The target is the clathrin coat assembly protein AP19 from Vairimorpha: MINKLLVFTENKETRIVRTYADTYTDDEIKEIILLEKDSNIIGDIIFKKFDDIYFCLVVKNENELYALGLINTLVETLNYKFPNLTDINFVYQFKEIYDIIDSMFVGGYVIQ

The starting binder is a nanobody (VHH): EVQLVESGGGLVQAGGSLRLSCVASGITLGTGRTAWYRQPPGNERDWVATIIDDKIAYADSVKGRFTVSRDNAKNTLYLQMNSLEPEDTATYYCWDNDKRIWGQGTLVTVSS

This is the structural model for those sequences.
């Protein structure tokens, strides 16, 4: 189960947030991730950096490699919709990006 | 019975120091995420610091002034607070993520 999806910039600016269950705050996640940029897993926080943007899933009772795979699927889906995906897409097309996210996750459960 | 008990709060002048303790019973603190939060009078709880695995993250407002440590033999989490400011006045709470429990809090008052 997914408790939270957070997408944020290296400068700590939030771009996308979906909270499905009580968990870490946004600032808490950002600070934890920025402590160890070379990892993809810190406890129940699963993350990956694409360019200057971090994609993060906070999980409960989920396989970490599966969660990394969900991040890859999300990025691939976004790249298909927005070729050469950059921060500009998150700033100006965030509504479309939320629609894509909401098609993948409902109440913290993965839809396929 | 699972409990978290905070102590070490009190009245201190600006520029002073305090050390808070969070003693756990019925749970082992070294196996998950444990955090310090604070609730200023009349405001919502704010995140202060989190320890997860061997990594410690701090809110920007306390970086360089506050230090978290854990004594696994005593099952105790500490918050060393230095260079205290009036804005640090709050009730400080310990939080355990695995059991989803709060302590009862300890009041810190920082006077000008």
């Amino acid at each position: 189960m997914i408790n939270k999806l957070l997408v944020f910039t290296e400068n700590k600016e939030t771009r996308i947030v979906r909270t499905y269950a009580d968990t870490y705050t946004d600032d808490e996640i950002k600070e934890i991730i920025l402590l160890e940029k070379d990892s993809n897993i810190i406890g129940d926080i699963i993350f990956k950096k694409f360019d200057d943007i971090y994609f993060c899933l906070v999980v409960k009772n989920e396989n970490e490699l599966y969660a990394l795979g969900l991040i890859n699927t999300l990025v691939e889906t976004l790249n298909y919709k927005f070729p050469n995906l950059t921060d500009i897409n998150f700033v100006y097309q965030f509504k479309e990006i939320y629609d894509i996210i909401d098609s993948m996750f409902v109440g913290g459960y993965v839809i396929q | 019975e699972v409990q978290l008990v905070e102590s070490g709060g009190g009245l201190v002048q600006a520029g002073g120091s305090l050390r808070l303790s969070c003693v756990a019973s019925g749970i082992t603190l070294g196996t998950g995420r444990t955090a310090w939060y604070r609730q200023p009078p009349g405001n919502e709880r704010d995140w202060v610091a989190t320890i997860i695995d061997d990594k410690i993250a701090y809110a920007d407002s306390v970086k360089g002034r506050f230090t978290v440590s854990r004594d696994n033999a005593k099952n105790t989490l500490y918050l060393q607070m230095n260079s205290l400011e009036p804005e640090d006045t709050a009730t400080y709470y310990c939080w355990d993520n695995d059991k989803r429990i709060w302590g009862q809090g300890t009041l810190v008052t920082v006077s000008s």

Residues are numbered sequentially along each chain, not by an antibody scheme. All structures and effects described here are computed, and none rests on measurement.

The site combines a helical face of the target (Asp27, Glu28, Glu31, Ile32, Leu35) with loop residues, including Lys12, Asp22 to Thr25, Glu36 and Ile42. It offers many carboxylates beside a nonpolar patch. The starting binder approaches it with all three complementarity-determining regions (CDRs) and part of its framework. Each candidate is compared with the parent sequence, meaning the best design so far, and all mutations are in the binder.

The first candidate carries p.Thr50Val in CDR2, and its predicted affinity is far lower than the parent's. Thr50 lies against target Glu28 and hydrogen-bonds to it, whereas the variant has no reliable binding pose. Valine keeps threonine's shape but replaces the hydroxyl with a methyl, so the likely cost is a carboxylate deprived of a partner.

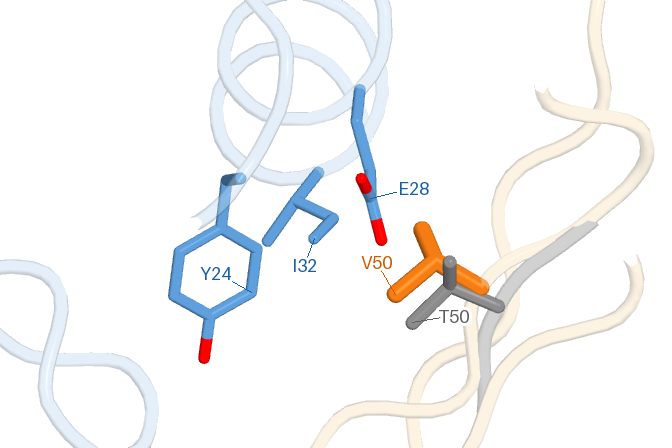
p.Thr50Val near target Tyr24, Glu28 and Ile32, overlaid on the parent's pose, with the old side chain gray, the new one orange and target residues blue. Throughout, dashed lines are the polar contacts of just the one model drawn; the text follows the consensus of the predictions, so the two can differ.

Consider p.Arg33Phe in CDR1 with p.Asp53Ser and p.Lys55Trp in CDR2, which together greatly worsen predicted binding. In the parent, Arg33 rests on target Tyr24, Asp53 grazes target Ile42 and Gly43, and Lys55 lies against target Glu36 and Ile42. The variant cannot be placed with confidence, and this comparison cannot apportion the loss.

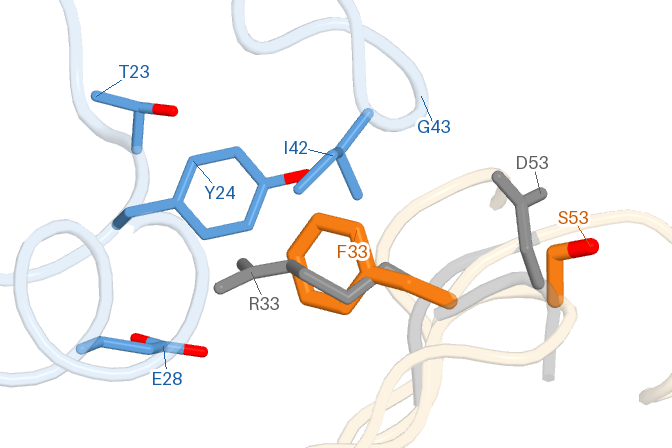
p.Arg33Phe and p.Asp53Ser overlaid on the parent's pose, near target Tyr24, Glu28, Ile42 and Gly43.

With p.Arg33Phe alone, the binder is again a much weaker predicted hit. This mutation is therefore enough to unsettle the pose. Phenylalanine might seem a natural partner for target Tyr24, but a rigid, nonpolar ring may fit poorly where the flexible arginine lay.

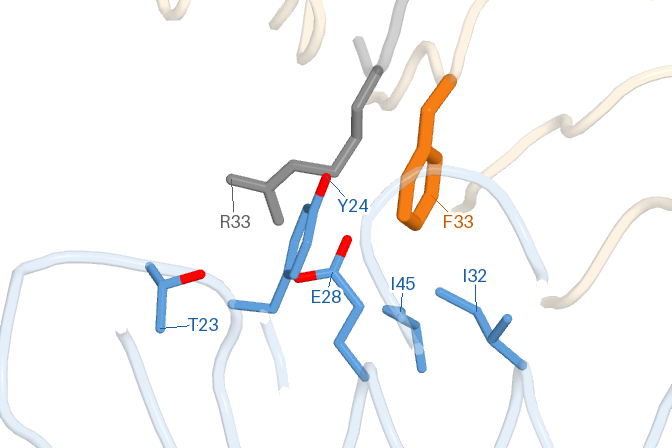
p.Arg33Phe near target Thr23, Tyr24, Glu28 and Ile32.

Predicted affinity goes down for p.Lys55Arg combined with p.Arg100Phe in CDR3. Arg100 hydrogen-bonds to the backbone of target Asp22, which a phenylalanine side chain cannot do, while Arg55 brings a broader charged group toward target Glu36 and Ile42. With no dependable pose, either could be responsible.

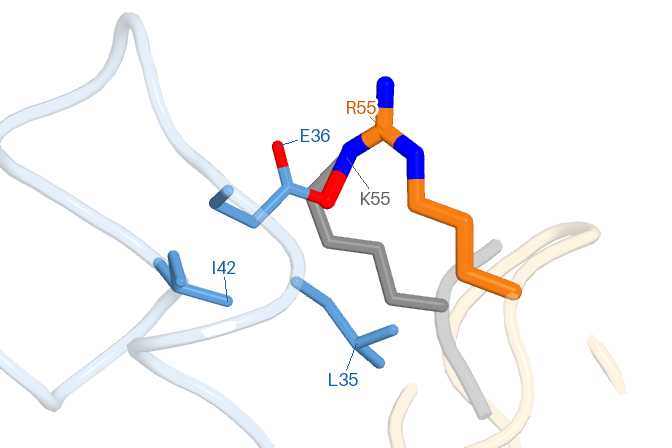
p.Lys55Arg near target Leu35, Glu36 and Ile42.

For the CDR3 pair p.Trp95Arg and p.Asp98Asn, the predicted effect is favorable. Neither original residue holds a steady contact. Arg95 now forms a salt bridge with target Asp22, and Asn98 brushes target Lys60. Binder Thr50 also reaches target Ile32, while binder Arg33 leaves target Tyr24. The salt bridge is the most evident explanation, though both mutations make the binder more positive toward an acidic surface. This candidate becomes the parent sequence.

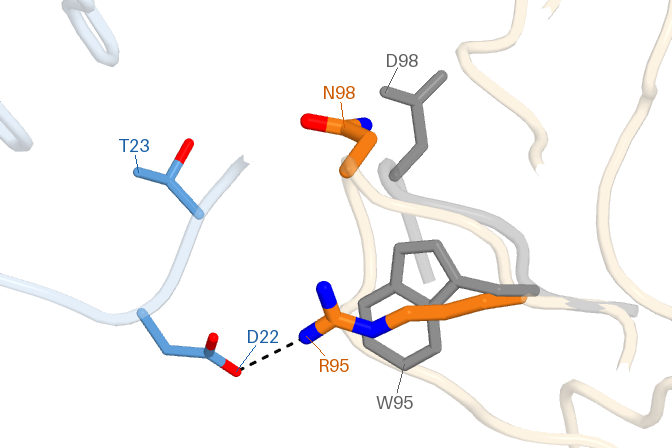
p.Trp95Arg and p.Asp98Asn, with target Asp22 and Thr23.

Compared with this new parent, a candidate carrying p.Ala35Tyr in CDR1, p.Tyr58Ile in CDR2 and p.Arg95Asn has far lower modelled affinity. Ala35 and Tyr58 make only glancing contact with target Glu28 and Glu31, respectively. No reliable pose emerges, but asparagine cannot keep the salt bridge to target Asp22, and a tyrosine at 35 may crowd target Glu28.

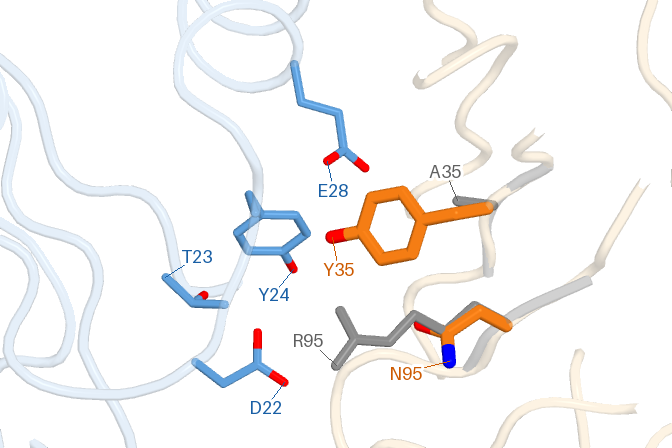
p.Ala35Tyr and p.Arg95Asn overlaid on the parent's pose, near target Asp22, Tyr24 and Glu28.

Take next the CDR2 set p.Asp53Gly, p.Ile56Val and p.Ala57Ser, which sharply worsens expected binding. In the parent, Asp53 hydrogen-bonds to the backbone of target Gly43, Ile56 skims target Leu35, and Ala57 sits against target Glu31 and Ile32. The variant's placement is uncertain. Glycine may loosen the loop, or serine may bring a hydroxyl into a spot better suited to a methyl.

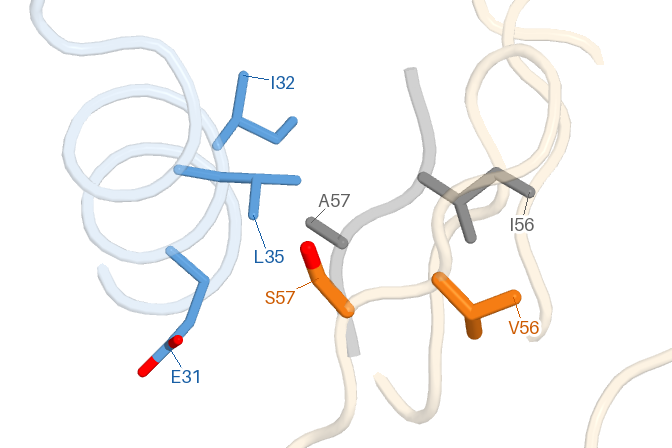
p.Ala57Ser and p.Ile56Val near target Glu31, Ile32 and Leu35.

A binder with p.Arg33Asp, p.Lys55Leu and the CDR3 mutation p.Asn97Asp is a much weaker predicted hit. In this parent, Arg33 forms a salt bridge with target Asp44, Lys55 touches target Glu36, and Asn97 lies on target Tyr24 while hydrogen-bonding to target Glu28. Each new aspartate would face a carboxylate, so repulsion plausibly explains why no convincing pose is found. Leu55 cannot be judged separately.

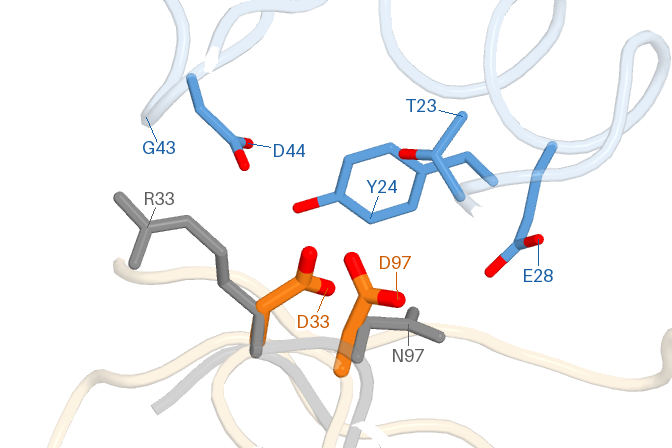
p.Arg33Asp and p.Asn97Asp overlaid on the parent's pose, near target Tyr24, Glu28 and Asp44.

Predicted affinity falls steeply with p.Lys55Arg, p.Arg95Trp and p.Asn98Asp. The last two restore the starting CDR3, removing the salt bridge to target Asp22 and the light contact with target Lys60. What remains is the starting binder with Arg55, and it has no trustworthy pose. Arginine thus seems a poor replacement for the lysine beside target Glu36, despite the favorable charge.

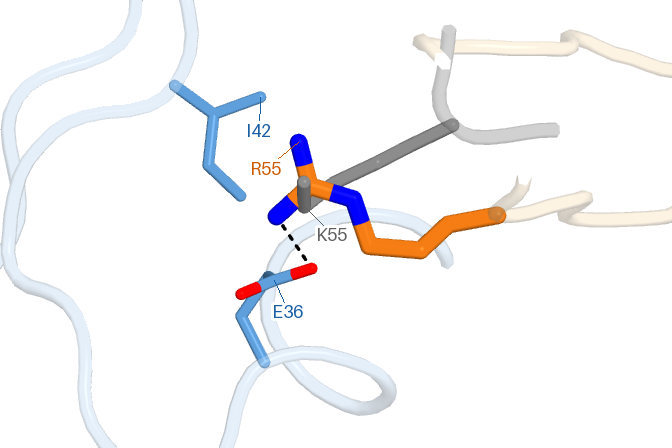
p.Lys55Arg near target Glu36 and Ile42.

Evaluated alone, p.Ala57Leu is strongly unfavorable in the prediction, and the pose becomes unreliable. Ala57 already touches Glu31 and Ile32 on the target helix. Leucine's additional carbons probably have no room there, even with a hydrophobic neighbor on offer.

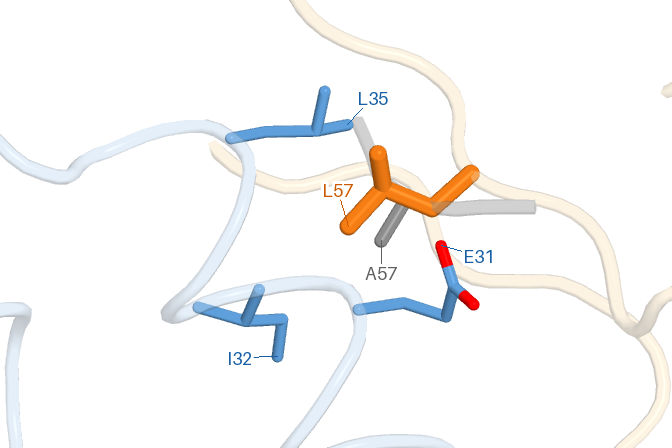
p.Ala57Leu near target Glu31, Ile32 and Leu35.

With p.Asp53Pro and p.Ile56Val, modelled affinity is about the same as the parent's. Pro53 gives up the hydrogen bond to target Gly43, and Val56 skims target Leu35 as isoleucine did. Binder Ile52 and Ala57 lose target Ile32, but binder Arg33, Trp47 and Ile52 gain contacts with target Tyr24, Thr25 and Glu36, respectively. The Asp53 bond appears dispensable, and the tolerance of Val56 points to Gly53 or Ser57 in the earlier CDR2 set. The parent is retained.

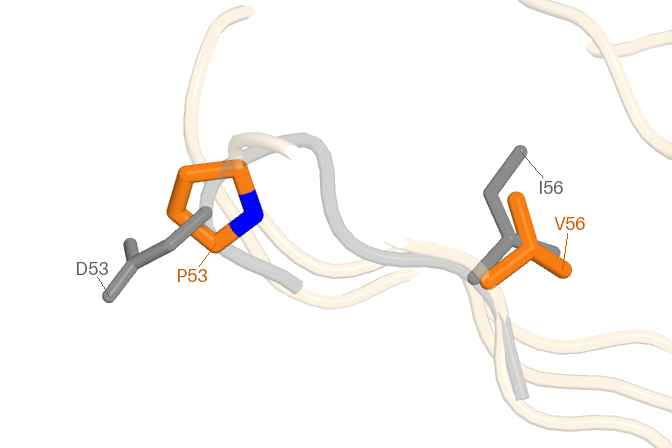
p.Asp53Pro and p.Ile56Val, with the parent overlaid on the variant's pose and no target residue close enough to draw.

Consider p.Asn97Lys, which worsens predicted binding. Lysine still lies on target Tyr24 and replaces the hydrogen bond to target Glu28 with a salt bridge. The contacts alone do not explain the decline. A long, charged side chain may pay more in lost hydration and flexibility than it recovers.

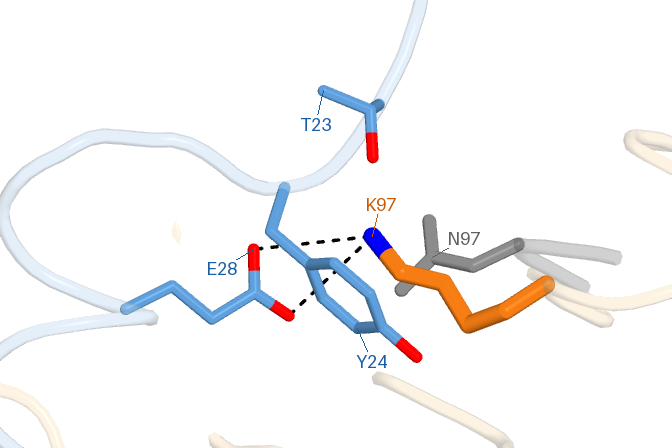
p.Asn97Lys near target Thr23, Tyr24 and Glu28.

The binder with p.Arg100Tyr is a stronger predicted hit. Arg100 contacts target Asp22 and bonds to its backbone, but also sits near the like charge of target Lys60. Tyr100 instead lies against target Thr23 and hydrogen-bonds to it, while binder Tyr37 settles against target Glu28. Tyrosine probably helps by removing repulsion while providing both a ring and a polar group. This candidate becomes the parent sequence.

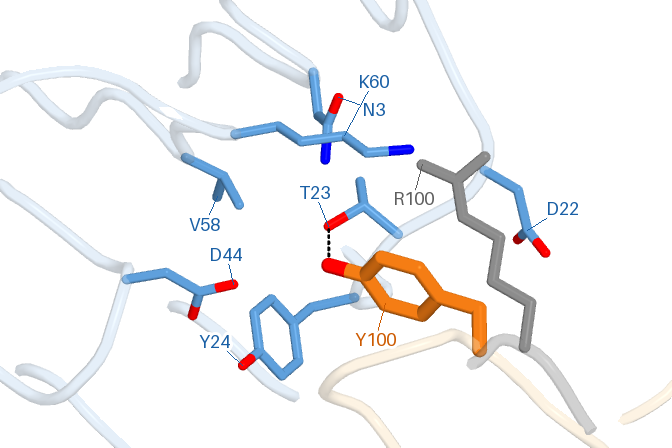
p.Arg100Tyr near target Asp22, Thr23, Tyr24 and Lys60.

Predicted affinity goes up for the combination p.Arg33Ser, p.Lys55Ile and p.Tyr58Arg. Position 33 trades contacts with target Gly43 and Asp44, including the salt bridge, for packing and a hydrogen bond at target Tyr24. Where Lys55 touched only target Glu36, Ile55 also reaches the nonpolar Leu35 and Ile42. Arg58, like the tyrosine before it, merely grazes target Glu31.

Neighboring contacts shift too: binder Tyr100 gains target Tyr24, binder Tyr37 moves its packing from target Glu28 to Thr25, and binder Ile52 loses target Ile32 and Gly43. Ser33 and Ile55 offer plausible explanations, but no mutation is isolated. All three pass into the parent sequence.

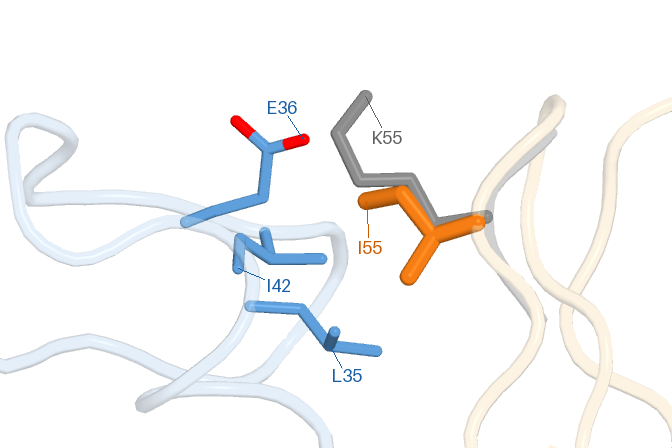
p.Lys55Ile near target Leu35, Glu36 and Ile42.

For p.Thr50Arg and p.Ile55Met with p.Lys99Gln in CDR3, the computed verdict is strongly unfavorable. Arg50 makes a salt bridge with target Glu28 but shifts its packing to target Tyr24. Met55 loses target Ile42, and Gln99 loses a faint contact with target Lys60. The hydrogen bonds from binder Ser33 to target Tyr24 and binder Asn97 to target Glu28 also disappear. Although binder Trp47 gains a bond to that glutamate, the bulky arginine seems to disrupt the surrounding network.

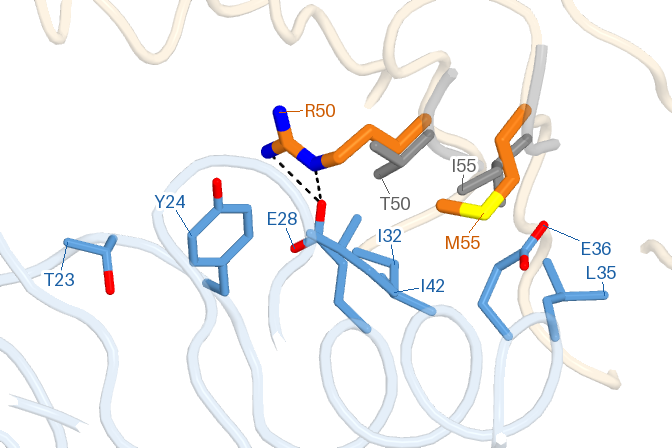
p.Ile55Met and p.Thr50Arg near target Tyr24, Glu28, Leu35 and Ile42.

With p.Lys99Gln alone, modelled affinity is essentially that of the parent, which is kept. Both side chains only brush target Lys60. The preceding loss therefore probably arises at position 50, position 55 or both.

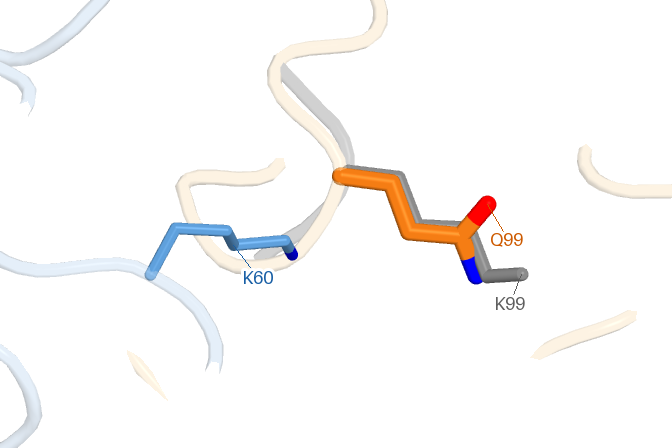
p.Lys99Gln near target Lys60.

Now take p.Ile56Arg, which leaves expected binding about where it was. Arginine skims target Leu35 just as isoleucine and valine do, suggesting that this side chain points largely away from the interface. The parent stays unchanged.

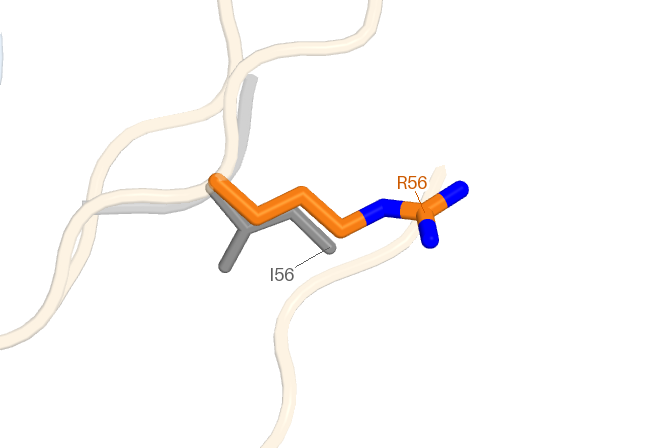
p.Ile56Arg, with no target residue close enough to draw.

The binder with p.Asn97Thr is a weaker predicted hit. Threonine keeps the contact with target Tyr24 but loses the hydrogen bond to target Glu28, perhaps because its donor has a shorter reach. Binder Asn98 and Tyr100 also exchange their bonds to target Lys60 and Thr23 for bonds to target Asp44 and Asn3. Together with the lysine result, this suggests that asparagine's particular geometry helps position CDR3.

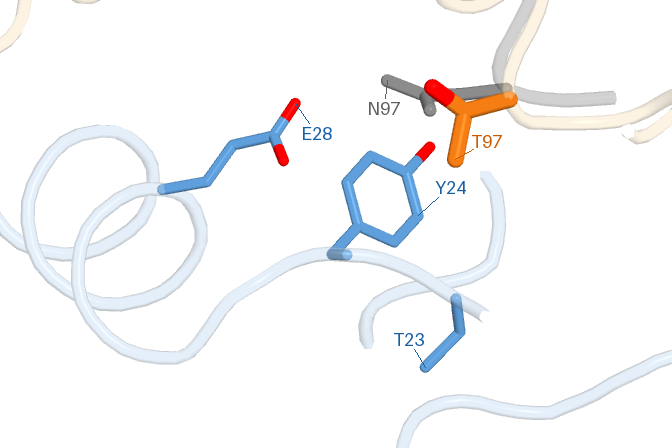
p.Asn97Thr near target Thr23, Tyr24 and Glu28.

Predicted affinity drops greatly with p.Thr50Ile, p.Ile52Thr and p.Tyr100Phe. Ile50 packs against target Tyr24, Glu28 and Ile32 but cannot hydrogen-bond to the glutamate. Thr52 contacts target Ile32 instead of Ile42, and binder Ile55 loses target Leu35. Phe100 loses target Tyr24 and the hydrogen bond to target Thr23. The effects cannot be separated, though the missing hydroxyl at 50 echoes the valine result.

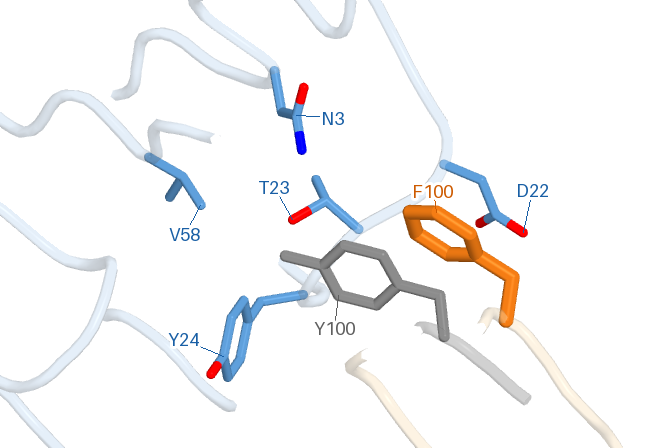
p.Tyr100Phe near target Asp22, Thr23 and Tyr24.

The best design overall carries p.Arg33Ser, p.Lys55Ile, p.Tyr58Arg, p.Trp95Arg, p.Asp98Asn and p.Arg100Tyr. It is predicted to bind far better than the starting nanobody, with a confidently modelled interface.

Its sequence is: EVQLVESGGGLVQAGGSLRLSCVASGITLGTGSTAWYRQPPGNERDWVATIIDDIIARADSVKGRFTVSRDNAKNTLYLQMNSLEPEDTATYYCRDNNKYIWGQGTLVTVSS

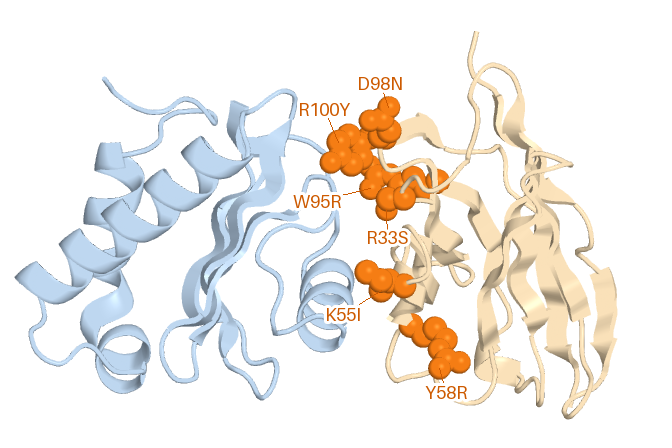
The final complex, with the target pale blue, the binder pale orange and side chains that differ from the start shown as orange spheres.

The predictions favor a binder that surrounds target Glu28 with neutral hydrogen-bond donors: Thr50, Asn97 and framework Tyr37, with Trp47 lying along the helix. At the target's Asp22 to Tyr24 loop, they favor Arg95 for a salt bridge, Tyr100 for packing and hydrogen bonding, and a small polar Ser33 beside the target tyrosine. Binder Ile52 and Ile55 suit the nonpolar patch at target Ile42 and Leu35, while position 57 is best left as alanine. The support for Ser33, Ile55 and Arg95 comes from combined mutations. Framework Asp60 and Lys63 pair with target Lys12 and Glu31 but remain untested, and binder positions 53, 56 and 99 allow some variation.

The predictions disfavor removing the hydroxyl at binder position 50, placing phenylalanine at 33 or leucine at 57, and probably pointing aspartates at the target's carboxylates. Nor does this acidic site reward every positive charge: the candidates with Lys97 or Arg50 each form a salt bridge to target Glu28, yet both are predicted to bind less well than their parents.